# Tuning a minibinder against 2-aminoethanethiol dioxygenase

The starting design is a 70-residue minibinder built from β-strands, modelled against 2-aminoethanethiol dioxygenase from Caenogastropoda.

Target sequence: MATPIQRLSRLASRTFSRLNTGEGLSNDMLLQLKSRFNEITADDVCFDARHIQERDRLTHEKAPVSYIHMWEDDCFSMGIFVVKRGGQLPLHDHPGMFGLLKVIYGTLKIVSFSEVSGVDVPEEISQLFPRRQRPLLKPVKLQQDGLITSYDMCCQLTPSEGNFHEISSESDMAAFVDILAPPYNHSRDRDCNYYKLVPTDDKEPNRHIEWLVRVSQPTEFWCDTVDYQGPDLEIENN

Starting design: RRSDGNRRVRLYVHHKLMGFWHRESLEVTARDVARLEVLRDDNKYLVLRVGDRIYTFRKNAGYFLTVEDI

This is the structural model for those sequences.
């Protein structure tokens, strides 16, 4: 009766509603959710690359990324990001959020980082950024740098691991289903912040610490919106 | 000037959703823009009347409009 994406969405709702009640994430429910998410295909969400390509041909201005909204409530959000060749989701964070990402089309390139603590600012970095700008800096370590297709398992981020990522397409188009919990919420200080890597010399090849500096959203990055054409998710009361 | 209301313009609707700025464009007249009505502006939707059509945009933060002559 229920479709694969409808069943996934119900399990996501059950899994992430626990964050609101203070019960915390159940490892068993999370593993179940990830297992079910790994089986989701482009067909399950009625994703059609040709539809996106036709819209892009007819539009006045081609967006580097298209967004297909599927669901949002207080517990989680779900949607499809469609990244075009030459476009990217620039390096950004997910404050206090948990996330799952499943590629359903093409080849995605993901570079992710985790914030580290207890790291002094190196002299090289201090010379580039006045003391007033120091709060914009974050020390991070590389978490992932790789190519992902629909044959790969979903990627996970948590409030502390892989929370910063940059996503681009290695193919003409790449698409992924994205689950975030809780959703971004400006009124709750869960905004998306953007970053750039601070270039450094390679004098310390055994060091694994990189530095990010907070920046404004890049002007070349923006999304257009495409209607979801798959099954209604039928989660209770939106 | 006398025909300003009939000139074709491109109305850009910028709306923030999921931490990202989204942008949609509408090809309308300057008169349509001058008479634009905001029917709804809350933490879930922006609803605009532009000319004789109604447009709905999902958002969970702010929005702004820009206009470009065609």

The binder's second strand lies alongside a target strand, with W21 and R23 making backbone hydrogen bonds to target C223. From that strand, F20 reaches into a largely aromatic pocket formed by the target's F81, H92, C192, Y194 and F221. Binder H22 rests against target Y67 and C223 and hydrogen-bonds to T225, while binder R23 forms a salt bridge with target E61. Around this centre, binder R10 and Y12 meet target H60, binder L17 and M18 touch target Y67, and binder R58 and N60 reach target H69 and E72, respectively.

All structures and effects here are computed, so each verdict comes from a prediction and none from an experiment. Every mutant is made from, and compared with, the best design so far, called the reference.

## Strand 2 and the binder's periphery

The first mutant carries D41->S, and predicted binding is unchanged. Position 41 lies on the binder's third strand, where neither aspartate nor serine keeps up any contact with the target. Removing a negative charge here seems to matter little, and the starting design remains the reference.

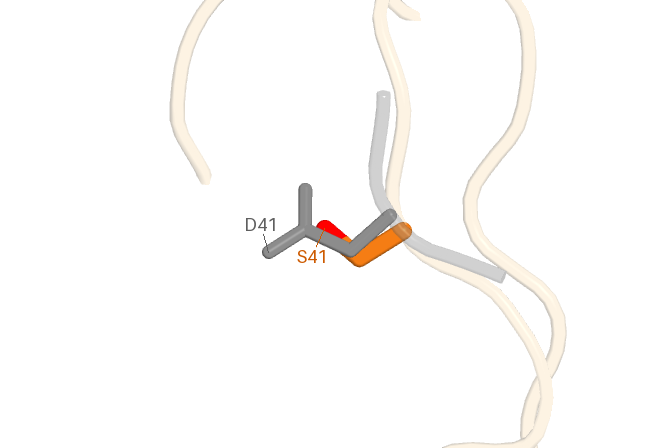
D41->S, with the old side chain in gray and the new one in orange; target residues, blue in these close-ups, are too distant to appear here. The close-ups each come from a single predicted structure, whose polar contacts are dashed; some don't hold up in repeat predictions, and the text doesn't count them.

With R23->A, predicted affinity is far lower. Alanine retains the backbone pairing with target C223 and some contact with W222, but it cannot form the salt bridge to E61. The neighbours shift too: binder H22 trades its hydrogen bond to target T225 for simple contact, and binder E24 leaves target D224. The lost charge pair is a likely cause, although this mutation removes both charge and length. Arginine stays.

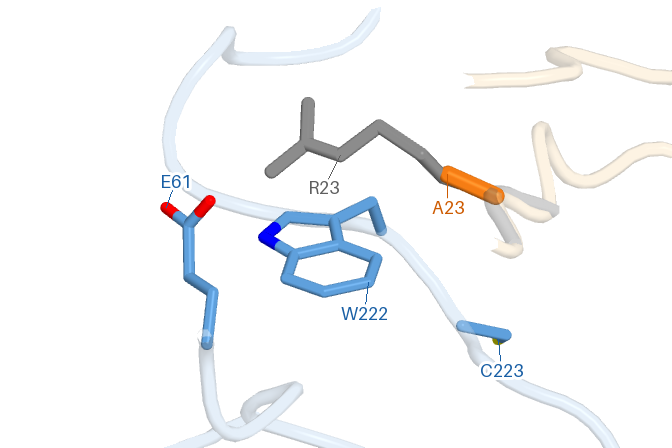
R23->A beside target E61, W222 and C223.

The F20->W mutant is predicted to bind worse. Tryptophan still meets target F81, C192 and F221 and adds C223, but it loses the contacts that phenylalanine makes with H92 and Y194. Farther away, binder M18 parts from target S77, and binder N60 loses its hydrogen bond to target E72. The larger double ring probably cannot settle into the pocket in the same way, so phenylalanine is retained.

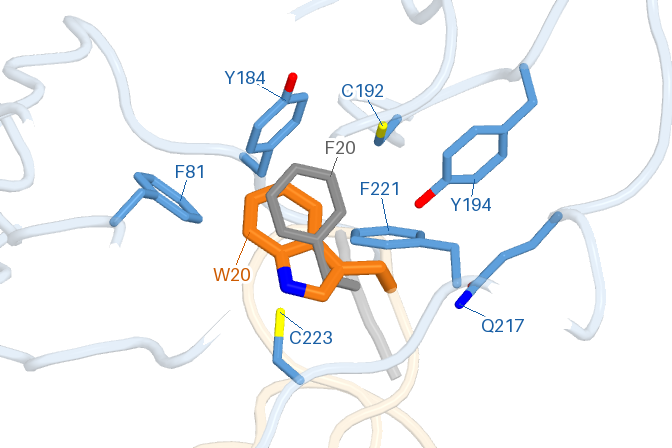
F20->W among target residues including F81, C192, Y194, F221 and C223.

E68->D makes no appreciable difference to predicted affinity. The mutation shortens an acidic side chain on the binder's sixth strand while preserving its charge. Neither version engages the target consistently, and the reference stands.

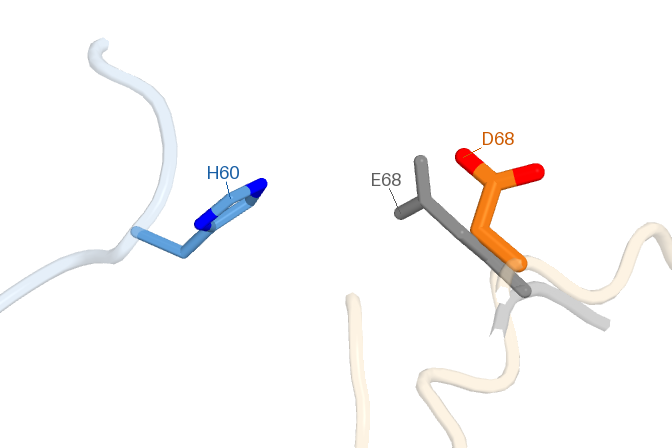
E68->D, shown with target H60.

R23->K leaves predicted binding about where it was. Lysine reproduces the salt bridge to target E61, the contact with W222 and the backbone pairing with C223. Set beside the alanine result, this suggests that the position needs a long, positively charged side chain, but not specifically arginine's guanidinium group. With no gain to carry forward, the reference keeps R23.

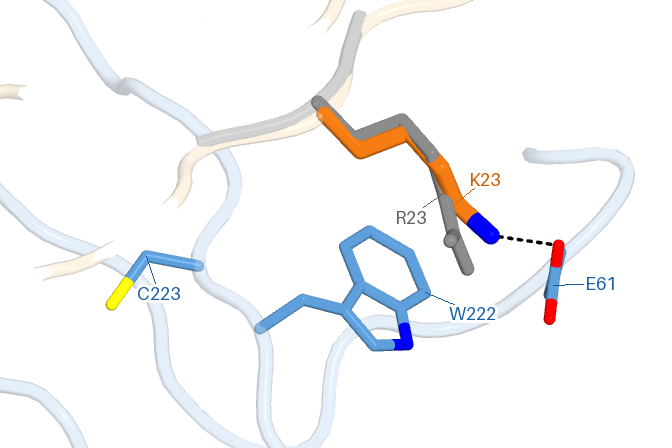
R23->K beside target E61, W222 and C223.

## Strand 1 and the contacts around H60, E61 and H69

For L17->E, predicted affinity holds steady. Leucine, on the binder's first strand, lies against the ring of target Y67. Glutamate gives up that contact and hydrogen-bonds to target H69, while the bond between binder N60 and target E72 disappears. The gain and the losses may roughly cancel, and the mutation is not adopted.

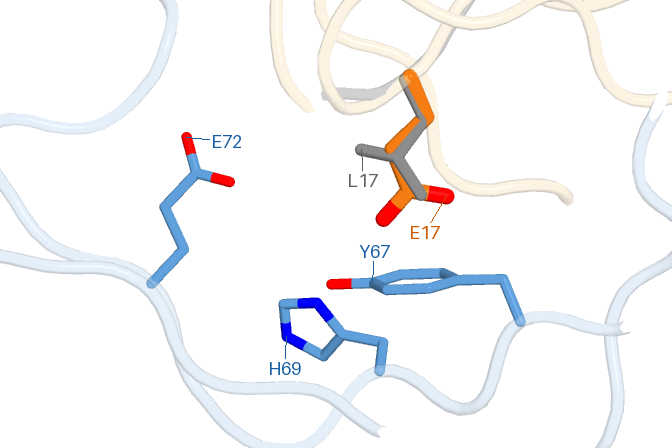
L17->E near target Y67, H69 and E72.

R23->L produces a much poorer predicted binder. Leucine keeps the contacts with target W222 and C223 but has no charge to offer E61. As with alanine, binder H22 loses its hydrogen bond to target T225, and binder E24 loses contact with target D224. New hydrogen bonds form, from binder Y12 to target E61 and from the backbone of binder W21 to target Q217, yet they evidently do not compensate. Hydrophobic bulk appears to be no substitute for the salt bridge, and R23 stays.

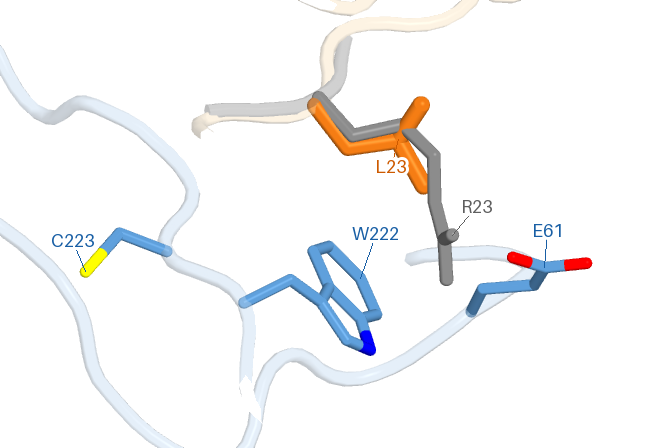
R23->L beside target E61, W222 and C223.

With H15->Y, predicted affinity increases. Histidine on the first strand only grazes target T225, whereas the longer tyrosine forms a hydrogen bond with it. Binder E24 meanwhile loses its contact with target D224 and its hydrogen bond to the T225 backbone. Tyrosine's extra reach plausibly secures this end of the target strand well enough to outweigh those losses. This mutant becomes the reference.

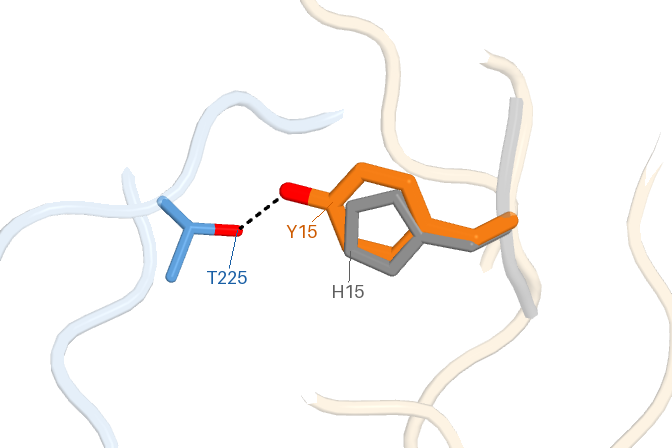
H15->Y next to target T225.

On the new reference, R58->N reduces predicted binding. Both residues, on the binder's fifth strand, lie against target H69, so the contacts do not explain the decline. Asparagine is shorter and uncharged, but which property matters is unclear. Arginine is kept.

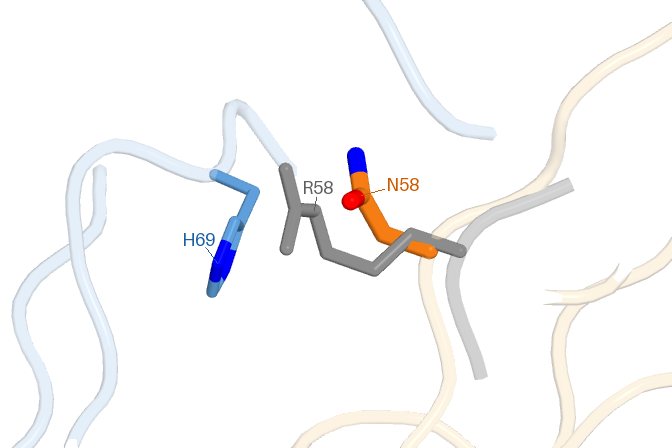
R58->N next to target H69.

R23->L, now made alongside Y15, again lowers predicted affinity sharply. The salt bridge to target E61 vanishes, while the contacts with W222 and C223 persist. This time no other contacts change, which points more directly to the charge pair as the cause. The mutation is set aside.

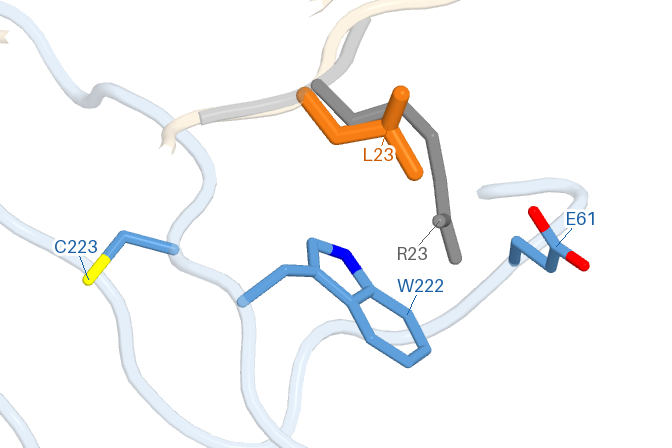
R23->L in the Y15 background, with target E61, W222 and C223.

The R10->L mutant is a poorer predicted binder. Arginine extends from the first strand to lie against target H60, and leucine only brushes that residue. The backbone of binder W21 gains a hydrogen bond to target Q217, without rescuing the mutant. Leucine may simply be too short to cover the histidine, and R10 remains.

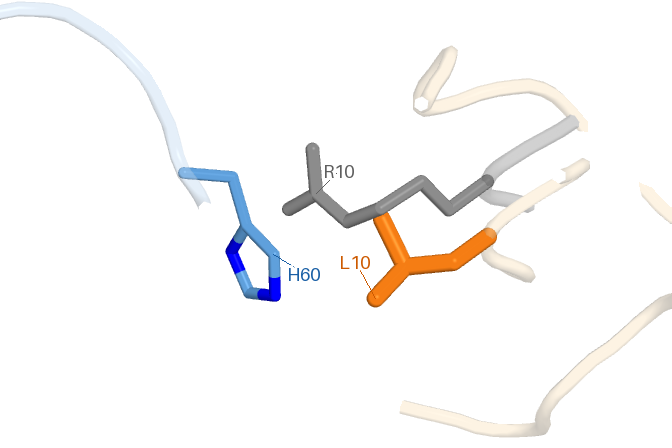
R10->L next to target H60.

## The loop and the patch around Y67 and H69

M18->A improves predicted binding. Position 18 is in the loop between the binder's first two strands. In the current reference, the methionine has moved from its starting contacts and touches target E72 and P183. Alanine sits against target Y67 instead, and binder W21 loses contact with target Q217.

A small side chain may let the loop settle against the tyrosine without having to accommodate a long, flexible methionine, though the contacts alone do not establish this. The mutant, carrying both Y15 and A18, becomes the reference.

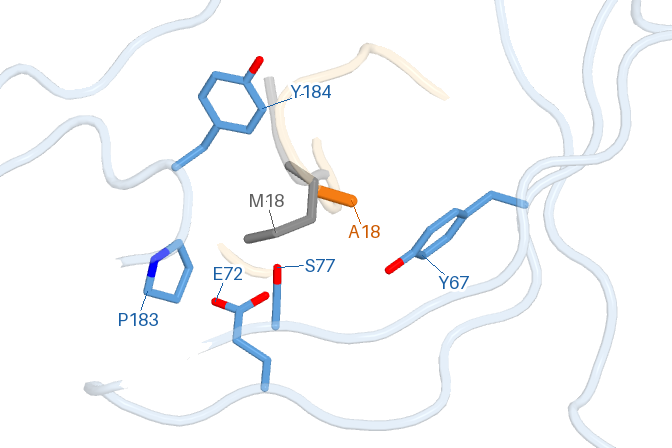
M18->A with target Y67, E72, S77, P183 and Y184.

After R58->L, predicted binding is essentially unchanged. In this reference, arginine both lies against target H69 and hydrogen-bonds to it, and leucine preserves only the nonpolar contact. Neither the charge nor the hydrogen bond therefore looks essential. Leucine may cover the histidine ring better than the polar asparagine does, although the two are tested in different backgrounds. The reference keeps R58.

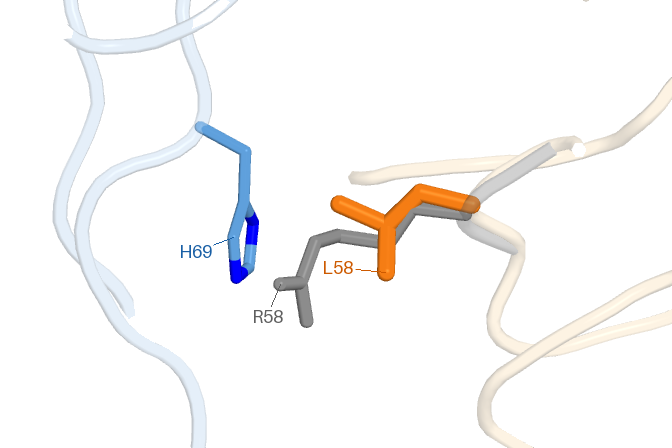
R58->L next to target H69.

## Along the target strand from W222 to T225

When R23->L is made with both Y15 and A18 present, predicted affinity decreases, though less steeply than in the earlier backgrounds. Leucine again holds on to target W222 and C223 while forfeiting the salt bridge to E61, and binder R58 loses its hydrogen bond to target H69. The rest of the interface may now cushion the loss, but arginine is still preferred and stays.

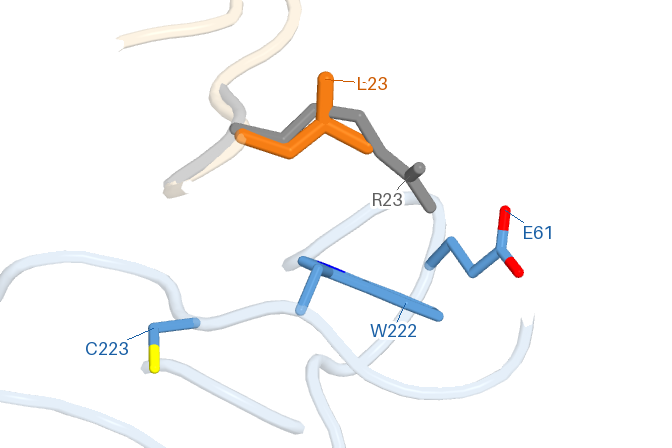
R23->L in the Y15 and A18 background, with target E61, W222 and C223.

R23->W is also predicted to bind worse. Tryptophan is large enough to touch target E61 as well as W222, and the backbone pairing with C223 survives. It cannot form a salt bridge, however, and the hydrogen bond from binder R58 to target H69 is again lost. Reaching the glutamate is apparently not enough, since only the positively charged residues maintain predicted binding here. The reference is unchanged.

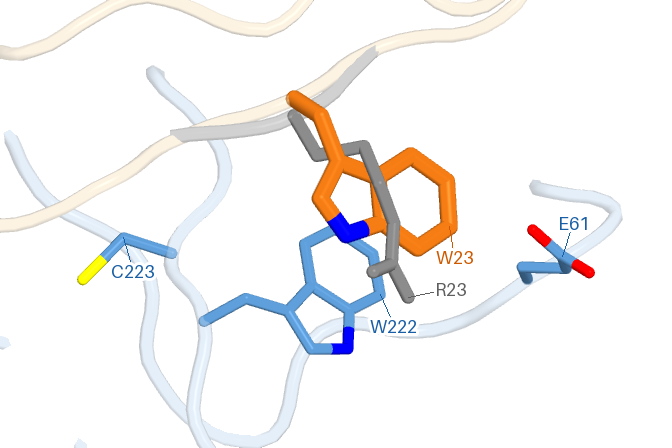
R23->W beside target E61, W222 and C223.

H22->P brings a large drop in predicted affinity. Proline touches target C223, D224 and T225, but gives up histidine's contact with Y67 and its hydrogen bond to T225. Next door, binder W21 loses its backbone hydrogen bond to target C223. Proline has no amide hydrogen and restricts the backbone, so it probably distorts the paired strand in addition to removing a useful side chain. Histidine is retained.

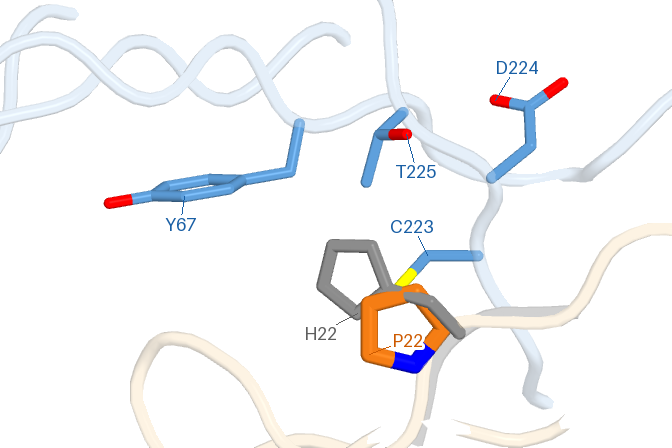
H22->P with target Y67, C223, D224 and T225.

Y15->R is predicted to bind far worse. Arginine makes only glancing contact with target T225, and tyrosine's hydrogen bond is gone. Elsewhere, binder R58 leaves target H69 for a salt bridge with E72, and binder N60 loses its own hydrogen bond to that glutamate. Length alone thus seems insufficient at position 15, where tyrosine's rigid ring may be what holds a hydrogen-bonding group in place. Y15 stays.

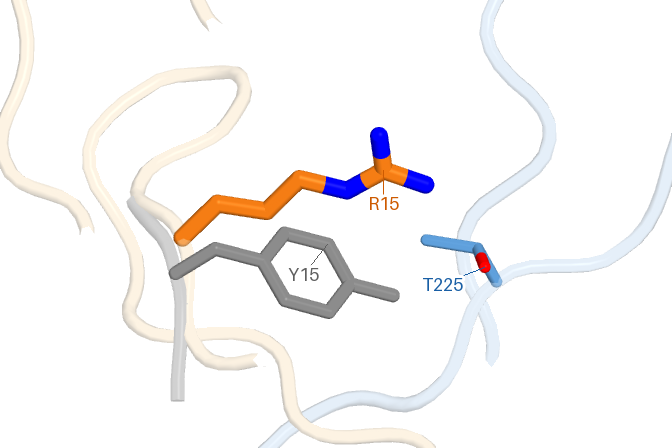
Y15->R next to target T225.

## What the target asks of a binder

The best design combines H15->Y and M18->A. Its predicted binding is far better than that of the starting design, and its interface is modelled with confidence.

Final design: RRSDGNRRVRLYVHYKLAGFWHRESLEVTARDVARLEVLRDDNKYLVLRVGDRIYTFRKNAGYFLTVEDI

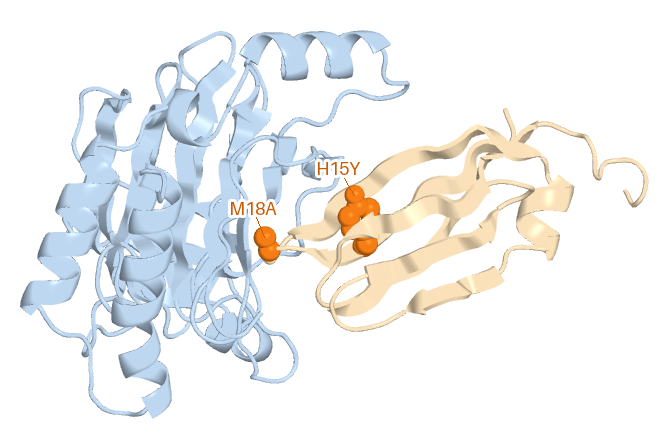
The final complex, with the target in pale blue, the binder in pale orange and the side chains that differ from the start as orange spheres.

The predictions favor a binder whose second strand pairs with target C223 through the backbones of positions 21 and 23. On that strand, they favor phenylalanine at 20 for the aromatic pocket, histidine at 22 against target Y67 and T225, and a long, positive side chain at 23, either arginine or lysine, for target E61.

Around this centre, they favor tyrosine at binder position 15 to hydrogen-bond with target T225, a small alanine at 18 against target Y67, and arginine at 10 to reach target H60. Binder position 58 accepts arginine or leucine against target H69, and position 17 accepts leucine or glutamate. The modest changes tried at 41 and 68, which make no lasting contact with the target, have little predicted effect.

The changes to avoid, according to the predictions, are an uncharged residue at 23, proline at 22 in the paired strand, and arginine at 15. Tryptophan at 20, leucine at 10 and asparagine at 58 carry smaller but clear predicted costs.